Side-chain replacements in a minibinder against a PIG-L family deacetylase

The target is a PIG-L family deacetylase from Pseudomonadota, or possibly one domain of it. The site is formed mostly by loops, with a few helical residues.

Target sequence: MKAAVLHGILRSLPVAPLSAIVPGTALILAPHADDESLGCGGLIAACCAAGRPPVVVILSDGVGSHPRSPTWPAPRLRAQRRHEALRAVSSLGLAAGRLFFLDLPDTAVPHAGPVFEQGVRQIAQICRDHGCGVVLAPWRGDPHCDHEAAWKMAVAVQGRCGGGLLAYPVWGWLLAAGVDVDHERPVGMRLDIAPYRAAKARAISMHESQYGDLITDDPTGFRLPGTLLEALVTDFEVFVRP

Starting 77-residue binder: MSFKTAKLMLLILIEELMEENPELKELYERVSESENEKEVLEAISELFSKIDSGEVNTAGSGMSRFFQSLARYRREQ

This is the structural model for those sequences.
């Protein structure tokens, strides 16, 4: 289908109450620090406000965002991104003990093999320790290598722990209208996040290395595109069934 | 990563670059019509050659994650 058709279907998915999307505790897999706020910031805030805080697992160390910055070498950037993630989820109401980091290599999150299997075991243990009833990860049609890897991890974790599996789109919103997407018609739900939209926007802004002007000495260094923020910071969040 | 994911990543990357590099529109169209891994890999190589030569301006693109992912994908194929 054309990307414009895909976007129209996603925007028209039925609105569902939080309890229909998250039965029990949500386990949110985020390939990079920022994806949890971009895809699920409203969901996180809503779950916290309902007294059912999620668990968030950041898969990669994020050091690929500014690989040429002379003032932000990998150890400094890794520490900064952890700090940003903690600030972001705290601003949504999530306690620090519900945020976990796997420190897998950015741009090279494994799709299979021993490191992948170790990551799946770690996430499955976190899932069991918190009694998670649904795993959320980037949509398998989301055009990013680490998002594809995260989806494969989520499928494997669900196979070990049971419960539900839902997908959230991120980069798929940037596909041009005429681009062909080789996907079945998506089915799923939207969450009305109007009460939490401002909190979501604030959480995204806490990822200063990705959002703003913190790192300015890498000419190609990653910056969240304004068009992506316009697509994601709305009154709704979208969750696609597998 | 699958070549279908690599193709879509490449389309996003080229589109972000096209504002400052309108000549990339032709490459965008060829990638959009690509149906196999060989065509996607050739387009990645062409884009990266233009970047390395300075024909394509990448300053301010904000797409370093996409560059690195596509470079790795090409190297591993």
């Amino acid at each position: 289908m054309k990307a414009a058709v895909l976007h129209g279907i996603l925007r028209s998915l039925p609105v569902a109450p939080l309890s229909a999307i998250v039965p029990g505790t949500a386990l949110i897999l985020a390939p990079h620090a920022d994806d949890e706020s971009l895809g699920c910031g409203g969901l996180i805030a809503a779950c916290c406000a309902a007294g059912r805080p999620p668990v968030v697992v950041i898969l990669s160390d994020g050091v690929g965002s500014h690989p040429r910055s002379p003032t932000w070498p990998a150890p400094r950037l890794r520490a900064q991104r952890r700090h940003e993630a903690l600030r972001a989820v705290s601003s949504l109401g999530l306690a620090a003990g519900r945020l976990f980091f796997l420190d897998l290599p950015d741009t090279a999150v494994p799709h299979a093999g021993p490191v992948f299997e170790q990551g799946v075991r770690q996430i499955a243990q976190i899932c069991r320790d918190h009694g998670c009833g649904v795993v959320l990860a980037p949509w398998r049609g989301d055009p990013h290598c680490d998002h594809e890897a995260a989806w494969k991890m989520a499928v494997a974790v669900q196979g070990r722990c049971g419960g539900g599996l839902l997908a959230y789109p991120v980069w798929g919103w940037l596909l041009a209208a005429g681009v062909d997407v080789d996907h079945e018609r998506p089915v799923g739900m939207r969450l009305d996040i109007a009460p939490y939209r401002a909190a979501k926007a604030r959480a995204i802004s806490m990822h200063e290395s990705q959002y703003g002007d913190l790192i300015t000495d890498d000419p190609t260094g990653f910056r969240l595109p304004g068009t992506l923020l316009e697509a994601l910071v709305t009154d709704f969040e979208v969750f696609v069934r597998p | 990563m699958s070549f279908k994911t690599a193709k879509l990543m490449l389309l996003i990357l080229i589109e972000e670059l096209m504002e400052e590099n309108p000549e990339l529109k032709e490459l965008y169209e060829r990638v959009s019509e690509s149906e196999n891994e060989k065509e996607v890999l050739e387009a990645i190589s062409e884009l990266f050659s233009k970047i390395d030569s300075g024909e394509v301006n990448t300053a301010g693109s904000g797409m370093s994650r996409f560059f690195q992912s596509l470079a790795r994908y090409r190297r591993e194929q």

Binder helix 1 lies along target P143, H144, L174, L175 and V179. Helix 4 and the preceding loop meet target G64, S65, T107 and the P219–R223 stretch. All structures and effects described here come from computational prediction, and no binding has been measured. Each variant is made from, and compared with, the working design, meaning the best one so far.

(1) L8N replaces a helix 1 leucine that rests against target P143 and L175. The variant underperforms in silico and is dropped. Asparagine touches only L175, while binder K4, L11 and I12 lose contact with target D182, V179 and L175, respectively. Leucine probably helps seat this version of the helix.

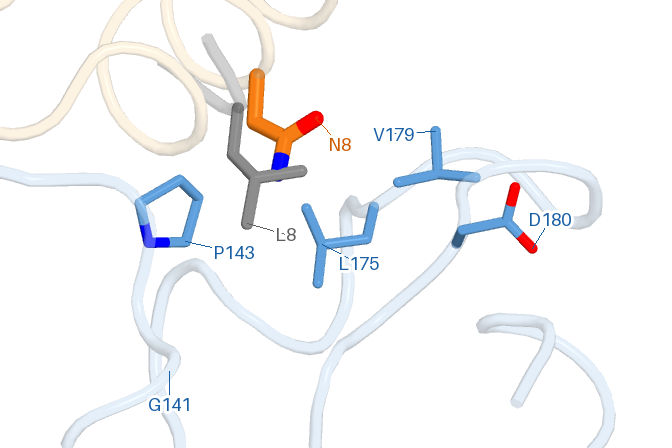
L8N near target P143, L175 and V179, with the old side chain gray, the new one orange and target residues blue. Throughout, dashed lines are the polar contacts of just the one model drawn; some don't hold up in repeat predictions, and the text doesn't count them.

(2) E42D shortens a helix 3 glutamate that has no stable target partner. The prediction is essentially unchanged, and the replacement is not kept. Aspartate also lacks a partner, which likely explains the indifference.

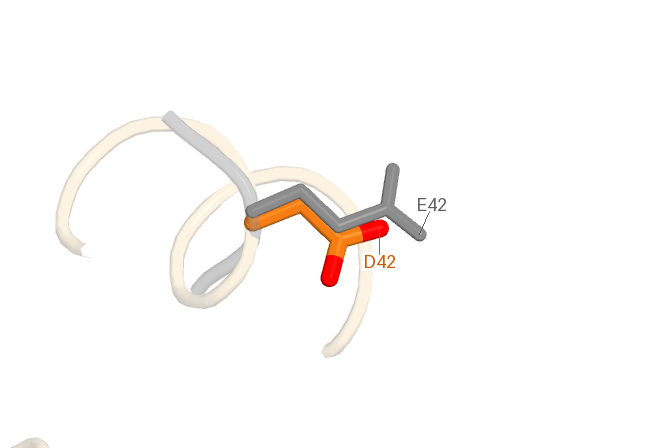
E42D, with no target residue near enough to draw.

(3) G62F adds a ring at a loop glycine whose backbone hydrogen-bonds to that of target R223. This is computed to be unfavorable, so glycine stays. Phenylalanine preserves the bond and touches target F222 and R223, but binder G60 loses its backbone bond to target P219. The bulk may shift the loop.

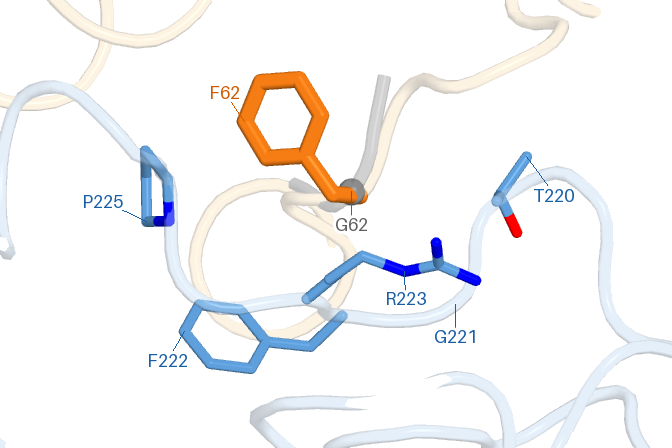
G62F beside target F222 and R223.

(4) L8I substitutes an isomer for the leucine contacting target P143 and L175. Predicted binding is far weaker, and leucine is retained. Isoleucine keeps both partners, yet binder S2 loses its hydrogen bonds to target E148 and binder L11 leaves target V179. Branching close to the backbone may displace helix 1, outweighing a new salt bridge from binder D52 to target R68.

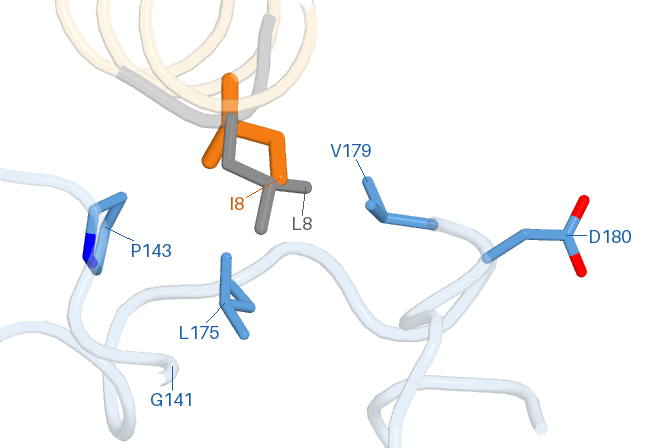
L8I with target P143, L175 and V179.

(5) M1F/T58I/R65K/R72K alters four positions. Binder M1 touches target C145, and T58 grazes target P219 and T220. Binder R65 hydrogen-bonds to target H32 and Q210 and pairs with D34, while binder R72 hydrogen-bonds to target T107. The set is computed to be about neutral and is not adopted. F1 still meets C145 and I58 leans on T220, but neither lysine reproduces the arginine bonds. Gains and losses may cancel.

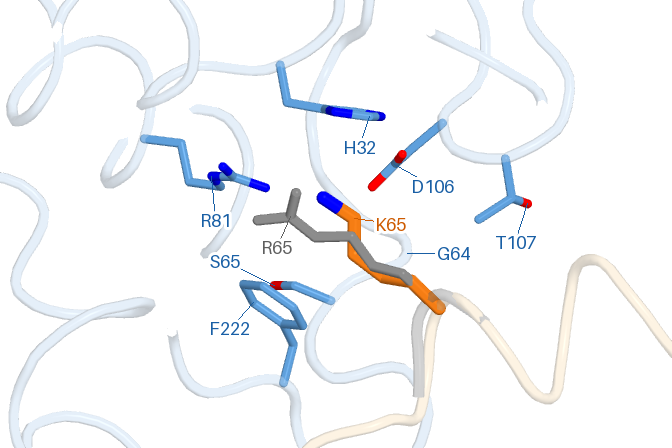
R65K among target H32, S65, R81, T107 and F222.

(6) T58P/A59E changes two loop residues that only brush target P219 and, for T58, target T220. The pair outperforms the working design in silico and takes its place. P58 now sits against T220 and E59 against P219. Proline may stiffen the loop in a suitable shape, although neither replacement is tested alone.

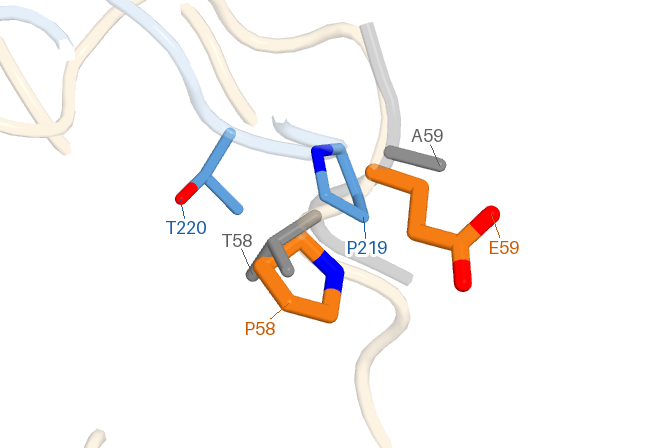
T58P/A59E next to target P219 and T220.

(7) R65K alone replaces the arginine bonded to target H32, Q210 and D34. Predicted binding is about the same, and arginine remains. Lysine gives up those bonds but forms a salt bridge with target D106, which may compensate. Both side chains hold a positive charge near target R81.

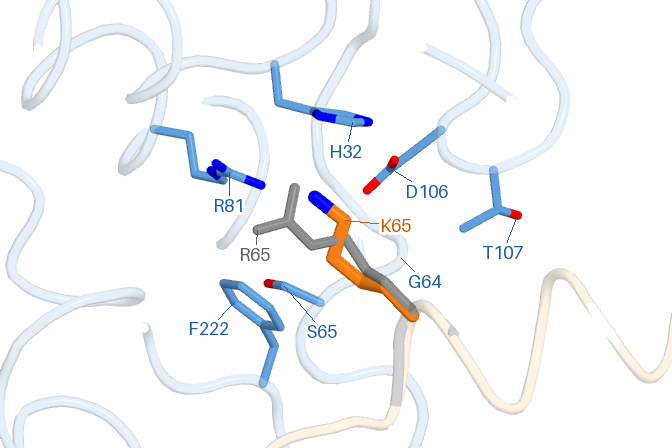
R65K with target H32, R81 and D106.

(8) S2D replaces a serine that hydrogen-bonds to target E148 through both side chain and backbone. The variant is predicted to bind more weakly and is discarded. Only the backbone bond survives, and binder R72 loses a hydrogen bond to target T107. Aspartate lacks serine's hydroxyl donor and probably repels the glutamate.

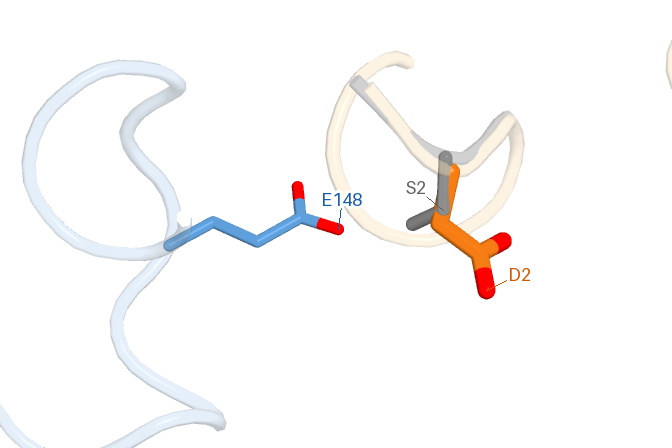
S2D beside target E148.

(9) L11E/E15V/E59Y/R65H affects L11, which contacts target V179, the unengaged E15, E59, which contacts target P219, and R65 with its polar network. It underperforms by a wide margin in silico and is dropped. H65 hydrogen-bonds to target S65 and D106, but binder F66 and F67 lose target H144 and T220, and R72 loses a bond to target T107. Disturbance of helix 4, or the charge of E11 against nonpolar V179, could contribute.

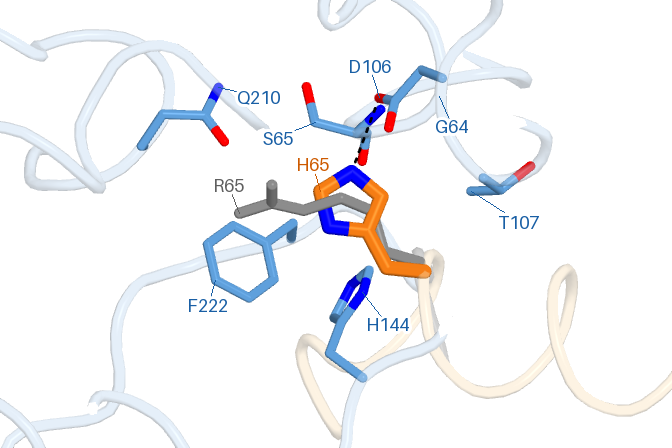
R65H among target S65, D106, T107 and F222.

(10) M1L replaces the terminal methionine lying against target C145. The change is computed to be unfavorable and is not kept. Leucine still touches C145, as binder S69 now does, so the contacts do not explain the result.

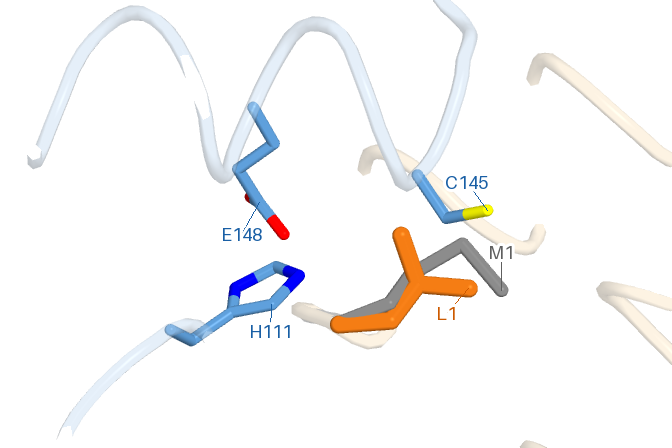
M1L near target H111, C145 and E148.

(11) L8M/Y28D/G62N/F67Y spans the interface. Beforehand, L8 meets target P143 and L175, Y28 skims target A176 and V179, G62 bonds to target R223, and F67 touches target T220. Weaker binding is predicted, leaving the working design in place. M8 keeps its partners, D28 and Y67 have no lasting ones, and N62 touches R223 without the backbone bond. Any of these losses may matter.

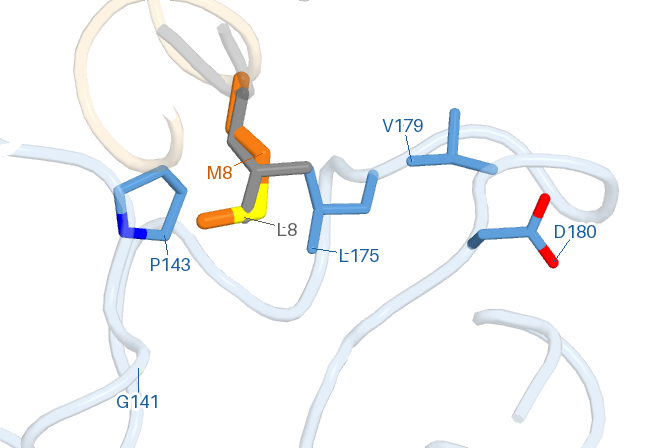
L8M with target P143, L175 and V179.

(12) S64F enlarges a helix 4 serine that hydrogen-bonds to the target backbone at S65, F222 and T220 and fits against target G221. The variant is predicted to bind far more weakly and is set aside. Phenylalanine merely touches T220, with all those bonds gone. This niche apparently suits a small polar side chain.

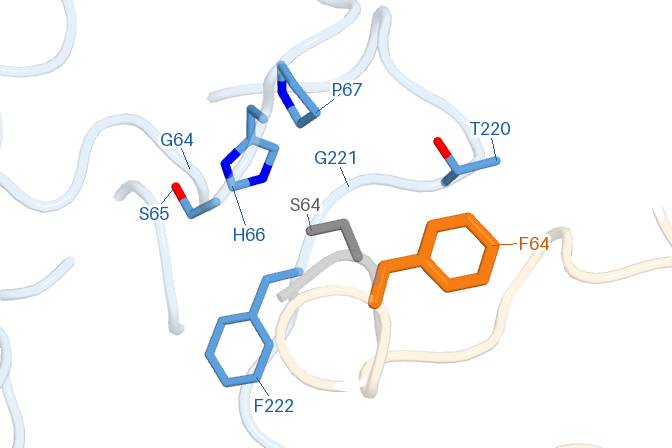
S64F among target S65, T220, G221 and F222.

(13) R65T removes the arginine that bonds to target H32, Q210 and D34 and lies near target R81. It is computed to be favorable and enters the working design. Threonine rests on target S65 and T107, without the former bonds. Relief of repulsion from R81 may outweigh their loss. That would fit the unchanged result with positively charged lysine, while histidine appears only alongside other replacements.

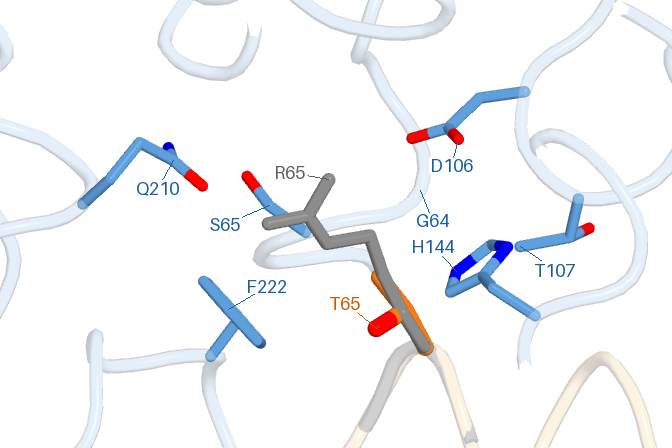
R65T with target S65, T107 and Q210.

(14) M9I/P58W/G62I/R72M replaces four contacting residues. M9 lies across target P143, H144 and C145, P58 touches target T220, and G62 and R72 hydrogen-bond to target R223 and T107, respectively. In silico the variant underperforms severely, and it is discarded. Its placement on the target is too uncertain to assign new contacts or a cause.

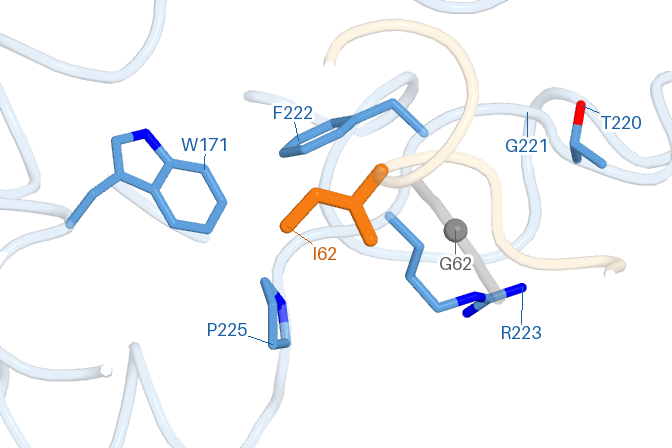
G62I, overlaid on the earlier design's pose, near target W171, F222 and R223.

(15) L8N/E15Q/E16F/Y28F changes the leucine on target P143 and L175 and three peripheral residues. E15 has no stable partner, E16 grazes target L174, P225 and T227, and Y28 grazes target A176 and V179. The variant is predicted to bind more tightly and becomes the working design. Q15 hydrogen-bonds to the L174 backbone, F16 covers L174 and P225, F28 meets A176, and N8 keeps both of leucine's partners. Because L8N alone is computed to be unfavorable in the starting design, the other three probably supply the gain by extending contact over this largely nonpolar surface.

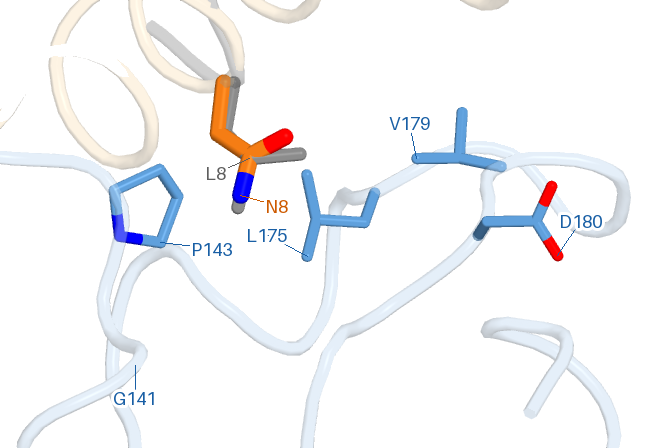
L8N beside target P143, L175 and V179.

(16) K4V/F28Y replaces the lysine paired with target D182 and the phenylalanine on target A176. The computed outcome is about level, and neither replacement is kept. V4 has no persistent contact and Y28 only skims the target, suggesting that neither original interaction is essential.

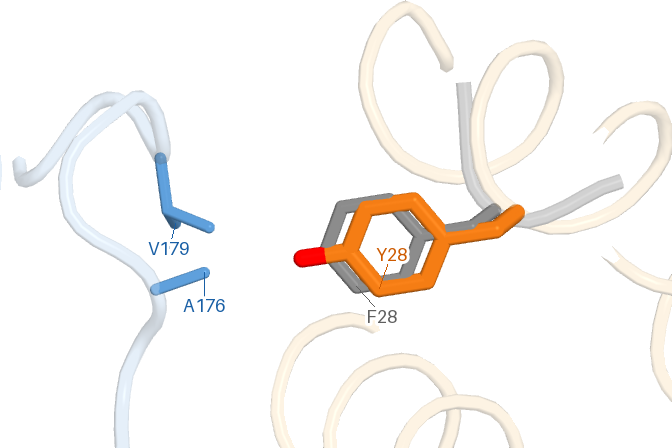
F28Y near target A176 and V179.

Variant 15 is the best overall, carrying L8N/E15Q/E16F/Y28F/T58P/A59E/R65T. It far outperforms the starting design in silico, and its interface is predicted with confidence.

Final sequence: MSFKTAKNMLLILIQFLMEENPELKELFERVSESENEKEVLEAISELFSKIDSGEVNPEGSGMSTFFQSLARYRREQ

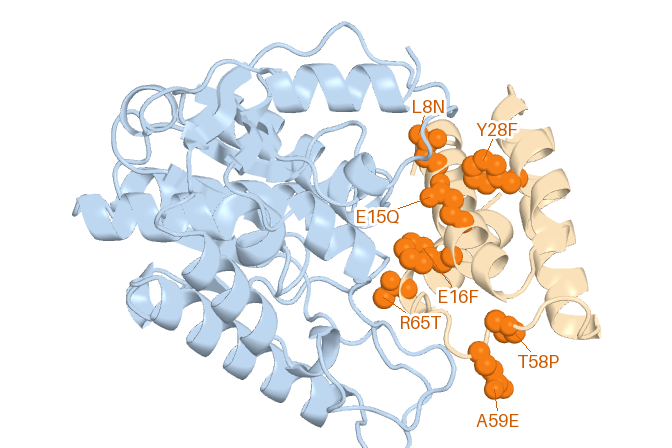
The final complex, with the target pale blue, the binder pale orange and side chains that differ from the start as orange spheres.

The predictions favor a binder that engages three regions. Near its N terminus, the hydroxyls of S2 and T5 bond to target E148, and methionine is preferred to leucine at position 1. Nonpolar M9, L11, I12 and F16 cover the target surface around P143, L174, V179 and P225, while binder Q15 offers an amide to the target backbone. Position 8 suits leucine over isoleucine, with asparagine carried forward only alongside Q15, F16 and F28.

In the binder loop, the predictions favor P58 with E59, and retain G60 and G62 for backbone pairing with target P219 and R223. In helix 4, they favor a small hydrogen-bonding serine at 64 and an uncharged threonine at 65. Binder F66 supplies an aromatic face to target H144 and W171, and binder Q68 and R72 bond to target G64 and T107. The features to avoid, on these predictions, are an acidic residue at binder position 2, bulky rings at 62 or 64, and probably a positive charge near target R81.